# Substitutions in a nanobody against a DUF721 protein

The target is a DUF721 domain-containing protein from the Parcubacteria group: MELLKKRFSSLKKDLEERTKQDRIFRELFKQTLIKIFNTDKNLKYVKNFYLKSNLVFLETKNKSFAQEVSLREAEIIKQVNQKFIFAIKRIVIK

The starting nanobody, numbered sequentially along its chain: QVQLQESGGGLVQAGGSLRLSCAASGTTYSILSMGWYRQAPGKERELVASIFSGGSTSYADSVKGRFTISRDNAKNTVYLQMNSLKPEDTAVYYCAVNTYRDNGNLTVTVYWGQGTQVTVSS

Predicted complex (target, then binder):
Amino acid sequence: MELLKKRFSSLKKDLEERTKQDRIFRELFKQTLIKIFNTDKNLKYVKNFYLKSNLVFLETKNKSFAQEVSLREAEIIKQVNQKFIFAIKRIVIK
Amino acid sequence: QVQLQESGGGLVQAGGSLRLSCAASGTTYSILSMGWYRQAPGKERELVASIFSGGSTSYADSVKGRFTISRDNAKNTVYLQMNSLKPEDTAVYYCAVNTYRDNGNLTVTVYWGQGTQVTVSS
């Protein structure tokens, strides 16, 4: 019983830390998009995004926005990585 | 304000090993991640390895399988174990610490160490 409680407590702490990391990443990524595109209005085209293995997967239905992100990928990555070190290598549009 | 103390650099023959350490102190902010960058002459500073407070790690492709990052949360210290060193690993290695503060406004800050030289002779 005590071993199982320790395992659950450890898993809960790990989940809380991962949730904080995700929230911080999401805020920085959004802030970077706003800064580079000089507007927050493009955020409405973001259906979803998430970080896995240093790749950002960005879901959007807007082809023009997708192309703008691709054209500025290197700048977006550079600015995110200045504040959230080691975060991303590539942005993959879905 | 964060103080970073790096150690463990030096000269080593190809195939050898080194262990870098970086202790962070003086922070009133929470630590998000810790890690190592390196910079060789004439090159941009590049990611080597990182470890987040939740335990996930990330490595540059060039060091996977040879380098291992770890941390001691009680000491706020990050370690980089470097095995099977190659001359291409020669660089100044910088400790980096990512902190955050959320008091209604999210602030994320990176602190850099002074760097420690690693030289791998053939």

All structures and binding effects here are computed, and would take experiments to confirm.

## Leucine 32 to phenylalanine, serine 58 to glycine, asparagine 98 to aspartate

The binder's Leu32 (CDR1) rests against target Gln21, Ile24 and Phe84, and its Ser58 (CDR2) hydrogen-bonds to target Asn54. Its Asn98 (CDR3) hydrogen-bonds to the backbone of target Lys83 and Ile85. Do these substitutions leave affinity intact?

No, predicted affinity drops sharply, and the complex cannot be modelled reliably. Aspartate lacks asparagine's side-chain hydrogen-bond donor, which may matter, but any of the three could be responsible.

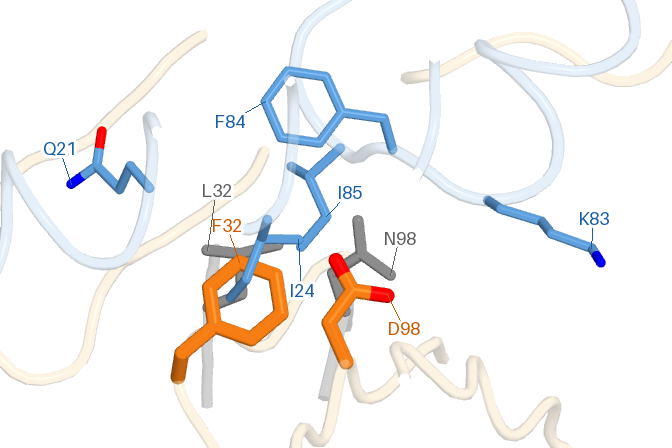
Asparagine 98 to aspartate and leucine 32 to phenylalanine near target Gln21, Ile24 and Lys83 to Ile85, with old side chains gray, new ones orange and target residues blue. Dashes in these pictures mark polar contacts in a single prediction; a bond that most other predictions lack is treated as absent in the text.

## Aspartate 102 to threonine

Asp102, in the binder's CDR3, forms a salt bridge with target Arg23. Is the threonine variant an improvement?

No, predicted binding is about the same. Thr102 only grazes Arg23, and binder Val108 loses contact with target Leu28, so this salt bridge seems to contribute little. The starting design remains the current lead.

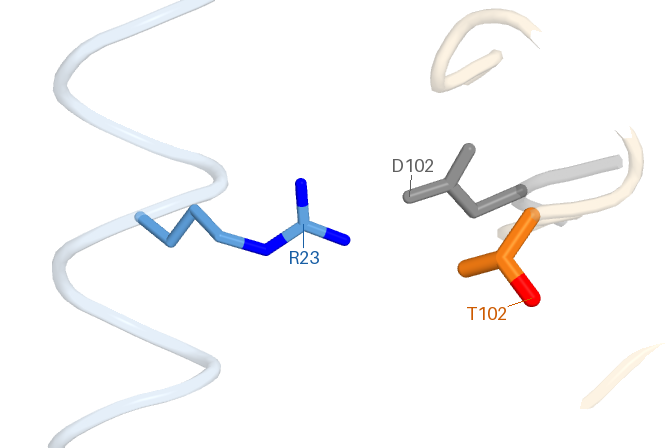
Aspartate 102 to threonine beside target Arg23.

## Phenylalanine 52 to tryptophan, tyrosine 100 to leucine, valine 108 to asparagine

Binder Phe52 (CDR2) lies against target Gln21 and Phe84. In CDR3, Tyr100 meets target Lys20 and Ile24, and Val108 meets target Leu28. Does binding survive these changes?

No, it is predicted to weaken, and no dependable pose emerges. A bulkier ring, a lost aromatic and a polar group facing leucine are all possible causes.

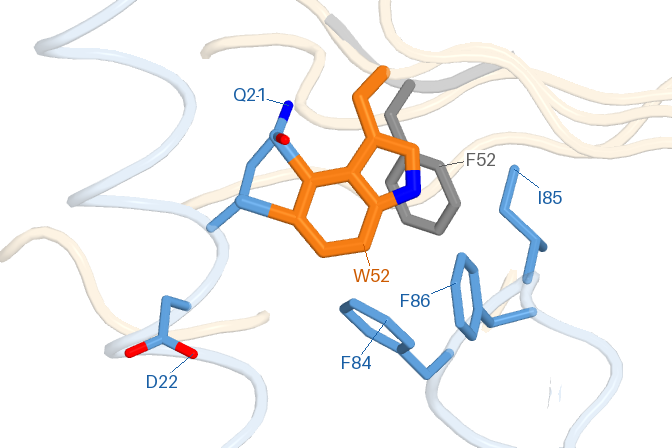
Phenylalanine 52 to tryptophan near target Gln21, Asp22 and Phe84 to Phe86.

## Phenylalanine 52 to leucine, serine 56 to arginine, valine 108 to leucine

Binder Phe52 contacts target Gln21 and Phe84, Ser56 (CDR2) just brushes Gln21, and Val108 touches target Leu28. Does replacing them raise, lower or preserve binding?

It raises predicted binding, and this variant becomes the current lead. Leu52 keeps the old contacts and adds target Phe86, which Arg56 also leans on. Leu108 spans target Ile24, Leu28 and Lys83. Fuller coverage of these largely nonpolar patches probably helps, though no single substitution can take the credit.

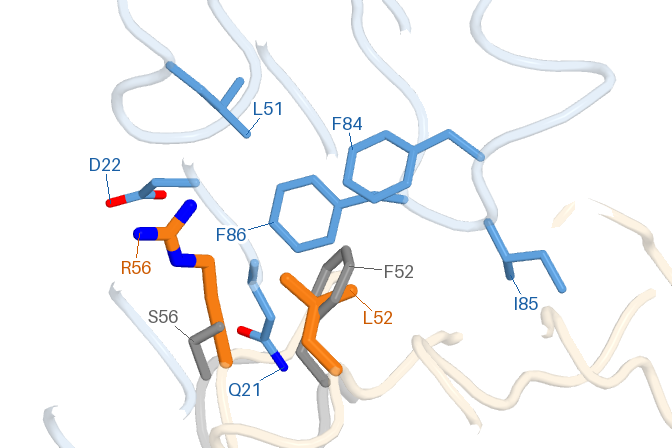
Phenylalanine 52 to leucine and serine 56 to arginine near target Gln21, Asp22, Phe84 and Phe86.

## Leucine 32 to phenylalanine, serine 33 to isoleucine, glycine 54 to serine

Binder Leu32 sits among target Gln21, Ile24 and Phe84. Its neighbour Ser33 skims target Ile85, and Gly54 (CDR2) skims target Glu17, Arg18 and Gln21. Does this variant enhance binding?

No, predicted binding falls steeply, with no trustworthy placement of the binder. Each substitution adds bulk close to the target, so crowding is plausible.

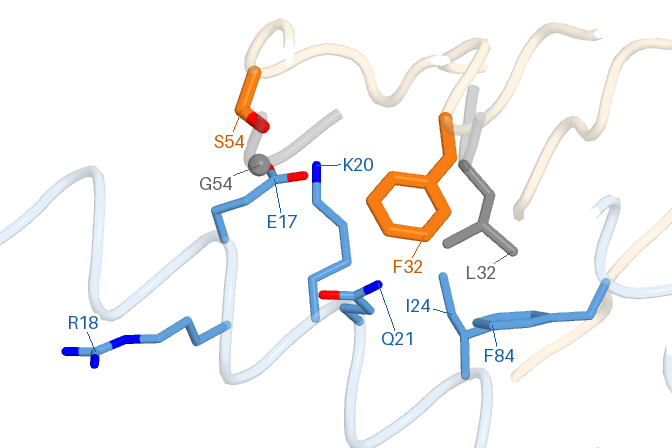
Leucine 32 to phenylalanine and glycine 54 to serine near target Glu17, Arg18, Gln21, Ile24 and Phe84.

## Asparagine 98 to valine

Binder Asn98 lies against target Ile85 and hydrogen-bonds to the backbone there and at Lys83. Does valine leave affinity intact?

No, computed affinity drops. Val98 still touches Ile85, but its side chain cannot hydrogen-bond. Binder Ser33 and Ser58 find new backbone partners while Ser58 loses its old bonds, and this reshuffling apparently fails to replace the amide.

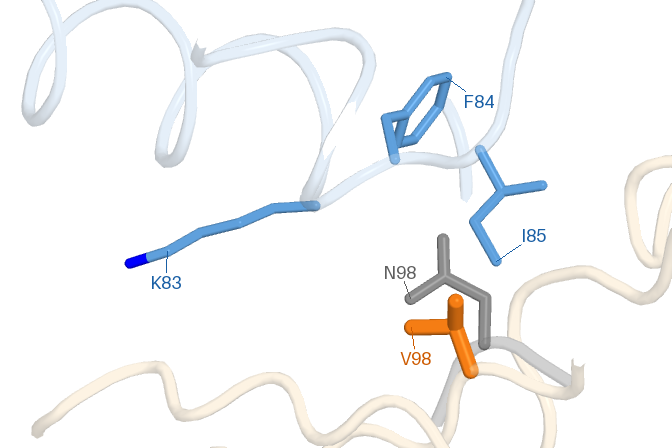
Asparagine 98 to valine beside target Lys83, Phe84 and Ile85.

## Glycine 54 to asparagine, tyrosine 100 to alanine, leucine 108 to proline

Binder Gly54 lightly touches the target helix around Arg18. Tyr100 hydrogen-bonds to target Lys20 and rests on Ile24, while Leu108 covers target Ile24, Leu28 and Lys83. Is this variant an improvement?

No, it is a predicted regression. The new asparagine only grazes target Asp14 and Arg18, Ala100 hardly reaches Ile24, and Pro108 keeps Ile24 alone. Binder Leu32 and Leu52 also leave target Phe84. Thinner packing probably outweighs the polar contacts gained elsewhere.

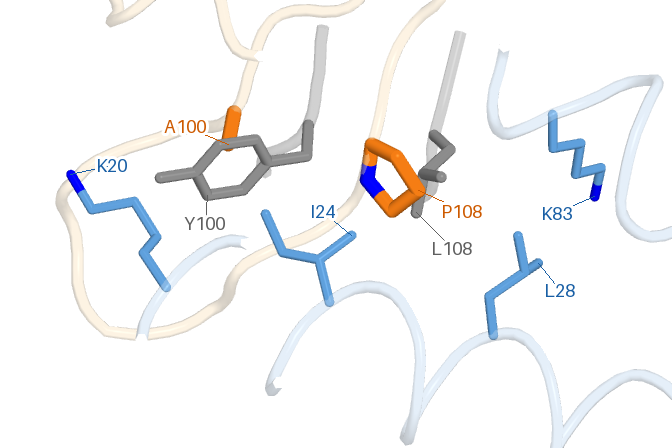
Leucine 108 to proline and tyrosine 100 to alanine near target Lys20, Ile24, Leu28 and Lys83.

## Aspartate 102 to glutamate

In the current lead, binder Asp102 has no persistent contact with the target. Does binding survive lengthening it to glutamate?

Yes, and it is predicted to improve, making this the current lead. Glu102 forms a salt bridge with target Arg23 and lies against Ile24. Since giving up aspartate's bridge earlier cost little, the gain may come from the extra methylene allowing packing and charge pairing together.

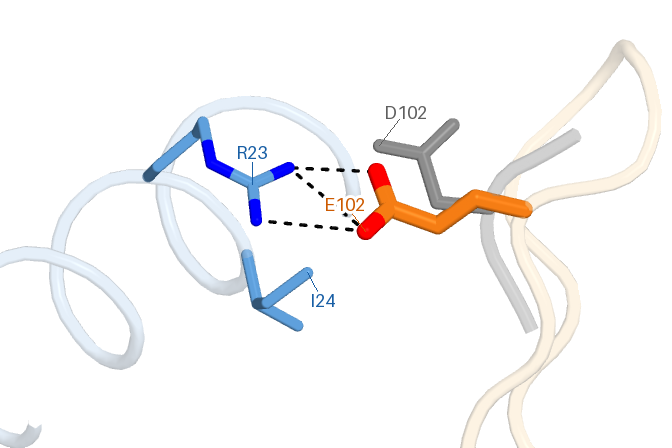
Aspartate 102 to glutamate beside target Arg23 and Ile24.

## Asparagine 98 to tryptophan

Consider tryptophan in place of binder Asn98, which bonds to the backbone of target Lys83 and Ile85. Does it raise, lower or preserve binding?

It lowers predicted binding greatly, leaving no credible pose. The large indole probably cannot fit here or reproduce the amide's hydrogen bonds.

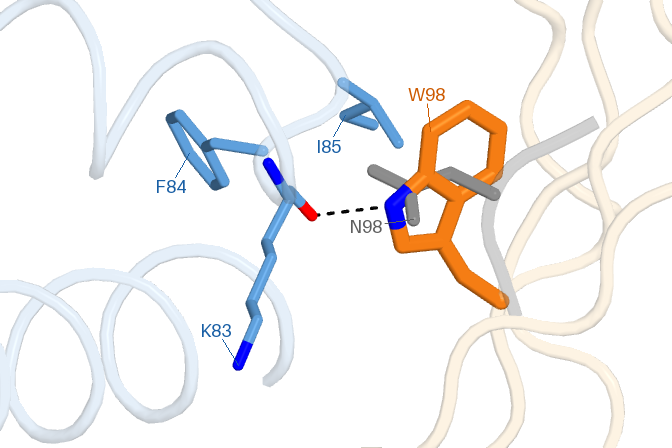
Asparagine 98 to tryptophan beside target Lys83, Phe84 and Ile85.

## Tyrosine 29 to phenylalanine, arginine 56 to serine, glutamate 102 to aspartate

Binder Tyr29 (CDR1) makes no lasting target contact. Arg56 now pairs with target Asp22 and leans on Phe86, while Glu102 engages target Arg23 and Ile24. Does this variant enhance binding?

No, it reduces predicted binding. Phe29 likewise makes no steady contact, and Ser56 loses the salt bridge and only brushes Gln21 and Phe86. Asp102 keeps its bridge to Arg23 but loses Ile24, which again suggests that length matters alongside charge.

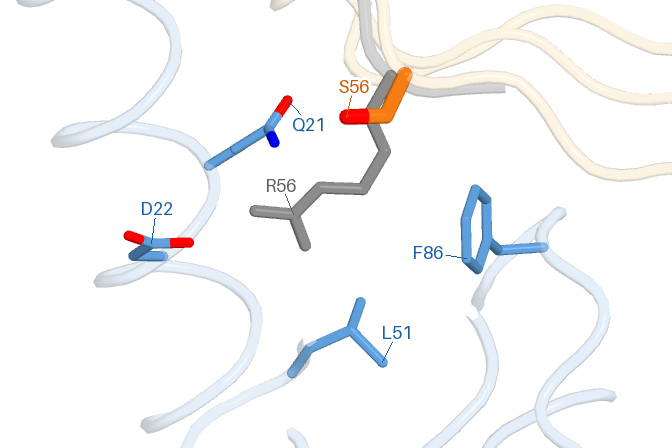
Arginine 56 to serine near target Gln21, Asp22 and Phe86.

## Serine 33 to glycine

Binder Ser33 hydrogen-bonds to the backbone of target Ile85 in the current lead. Does removing its side chain leave affinity intact?

Predicted affinity actually increases, and this becomes the current lead. Gly33 scarcely contacts Ile85. Elsewhere, binder Ser58 regains a bond to the target's Phe86 backbone and Leu108 meets target Ile24, but other packing is lost and binder Arg56 nears the like-charged target Arg18. The contacts do not clearly explain the gain; extra room may let the loops settle.

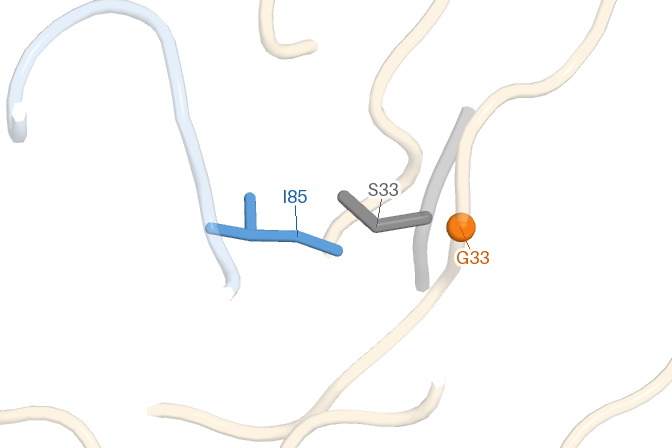
Serine 33 to glycine beside target Ile85.

## Serine 50 to aspartate, leucine 52 to tyrosine, valine 110 to tyrosine

Binder Ser50 (CDR2) sits against target Ile85 and bonds to its backbone. Leu52 touches target Gln21 and Phe86, and Val110 (CDR3) touches target Lys83 and Ile85. Is this variant an improvement?

No, it is a large predicted regression. Asp50 trades Ile85 for contact with Phe86, Tyr52 adds Phe84, and Tyr110 loses Lys83. Binder Tyr37 and Ser58 also let go of this target loop. A charge against nonpolar residues may be costly, as may the added bulk.

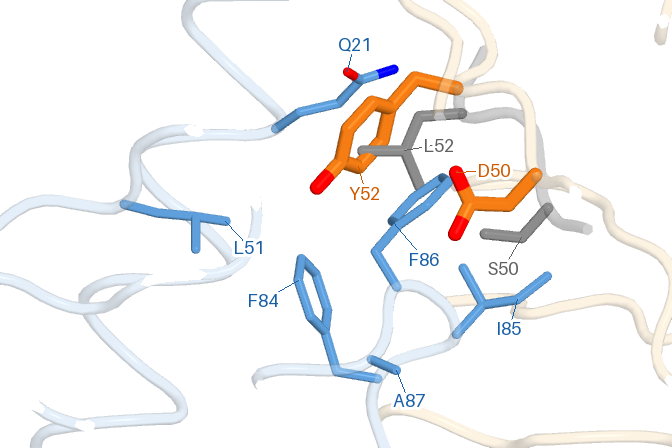
Leucine 52 to tyrosine and serine 50 to aspartate near target Gln21 and Phe84 to Ala87.

## Asparagine 98 to methionine

Binder Asn98 still bonds to the backbone of target Lys83 and Ile85. Does binding survive a flexible, nonpolar replacement?

No, it weakens greatly in the prediction. Met98 nestles against Phe84 and Ile85, but the hydrogen bonds vanish, as does binder Arg56's bridge to target Asp22. As with valine, nonpolar contact seems a poor substitute for satisfying the target's backbone.

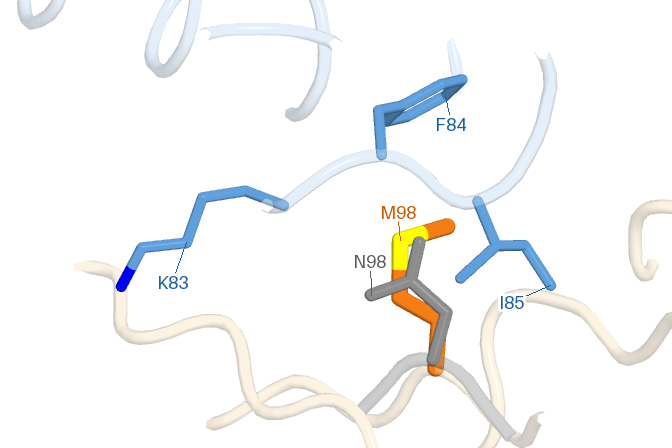
Asparagine 98 to methionine beside target Lys83, Phe84 and Ile85.

## Leucine 32 to arginine

Consider arginine in place of binder Leu32, which is tucked against target Gln21, Ile24 and Phe84. Does it raise, lower or preserve binding?

It lowers predicted binding drastically, and the model finds no convincing pose. This mostly hydrophobic spot probably has little room for a larger side chain, especially a charged one.

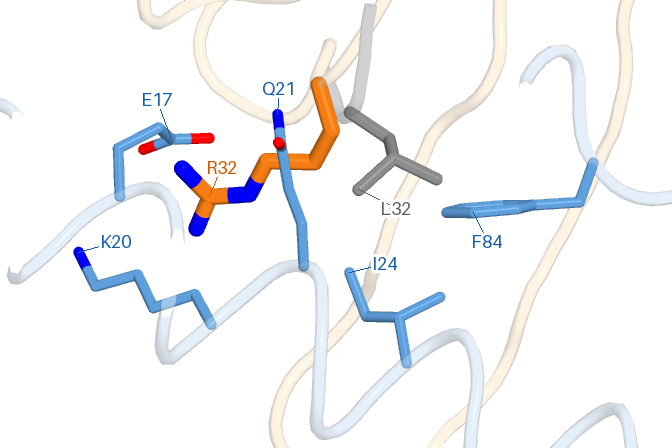
Leucine 32 to arginine near target Lys20, Gln21, Ile24 and Phe84.

## Threonine 109 to serine

Binder Thr109 (CDR3) has no stable contact with the target. Does serine enhance binding?

No, predicted binding is essentially unaltered, and the current lead stays. Ser109 makes no stable contact either, so the missing methyl group probably goes unnoticed.

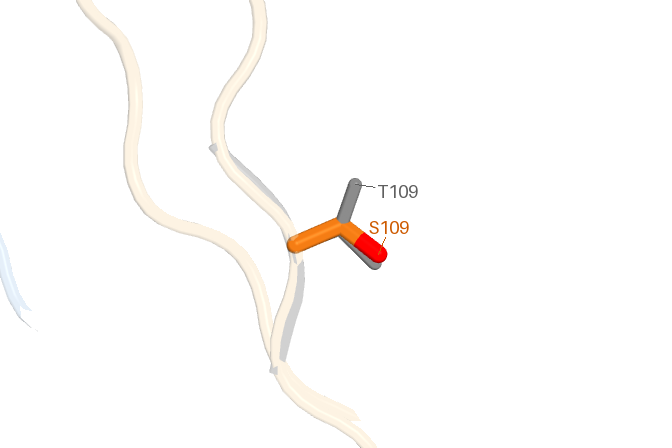
Threonine 109 to serine, with no target residue close enough to draw.

## Glycine 33 to valine

Binder Gly33 makes only glancing contact with target Ile85. Does valine leave affinity intact?

No, predicted affinity drops. Val33 touches target Phe84, Ile85 and Phe86, but binder Ser50 shifts its packing and backbone bond from Ile85 to Phe86. Filling this space seems to disturb the fit, consistent with glycine outperforming serine.

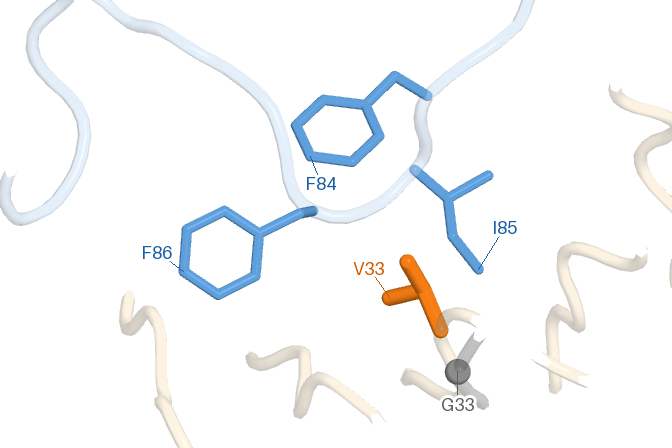
Glycine 33 to valine beside target Phe84, Ile85 and Phe86.

## Leucine 52 to tyrosine, threonine 57 to asparagine, tyrosine 100 to serine

Binder Leu52 contacts target Gln21 and Phe86, Thr57 (CDR2) grazes Phe86, and Tyr100 rests on target Ile24. Is this variant an improvement?

No, predicted binding is far worse. Tyr52 keeps Gln21 and swaps Phe86 for Phe84 and Ile85, bonding to the latter's backbone. Asn57 has no steady contact, and Ser100 hardly reaches Ile24. Weaker coverage of Phe86 and Ile24 may be the cause, though the substitutions cannot be separated.

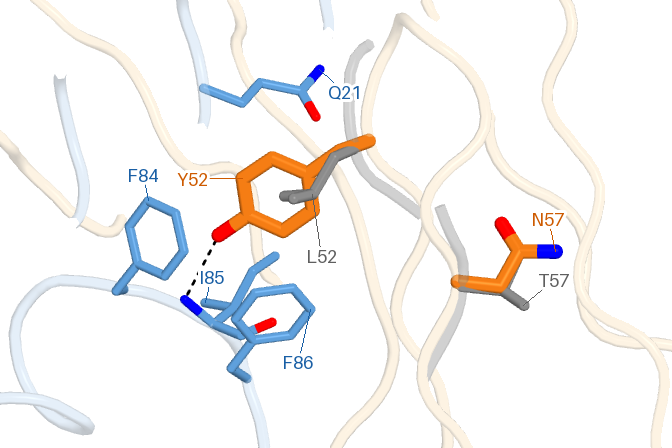
Leucine 52 to tyrosine and threonine 57 to asparagine near target Gln21 and Phe84 to Phe86.

## What this target wants from a binder

The best design carries serine 33 to glycine, phenylalanine 52 to leucine, serine 56 to arginine, aspartate 102 to glutamate and valine 108 to leucine. Its interface is confidently modelled, and its predicted binding is far better than the starting design's.

Its sequence: QVQLQESGGGLVQAGGSLRLSCAASGTTYSILGMGWYRQAPGKERELVASILSGGRTSYADSVKGRFTISRDNAKNTVYLQMNSLKPEDTAVYYCAVNTYRENGNLTLTVYWGQGTQVTVSS

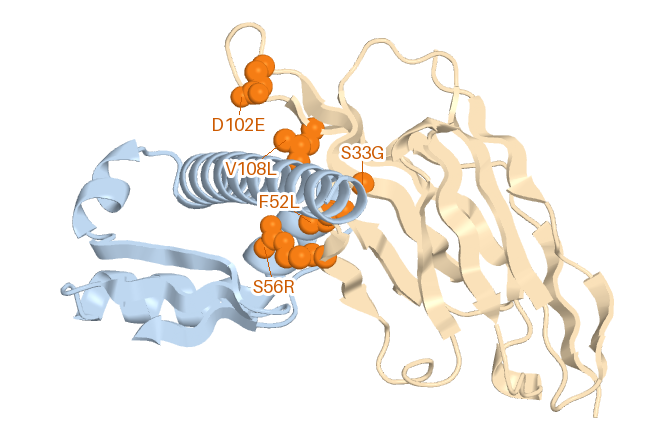
The final complex, with the target pale blue, the binder pale orange and the side chains that differ from the start as orange spheres.

The predictions favor a binder that grips both the target's Lys83 to Phe86 stretch and its helix around Gln21 and Ile24. Single substitutions give the clearest guidance on the binder: asparagine at 98 to bond with the target backbone, leucine at 32 between Ile24 and Phe84, glycine at 33 to leave room by Ile85, and glutamate at 102 to reach both Arg23 and Ile24.

Combined substitutions more tentatively favor leucines at binder positions 52 and 108, tyrosine at 100 over target Ile24, serine at 50 against target Ile85, and arginine at 56 to engage target Asp22 and Phe86.

The predictions argue against nonpolar replacements at 98, bulk at 33 and a large, charged residue at 32. Variants with tryptophan or tyrosine at 52, or a smaller residue at 100, also fare poorly, though always alongside other changes. Extra nonpolar contact seems unhelpful when it displaces hydrogen bonds to the target's backbone.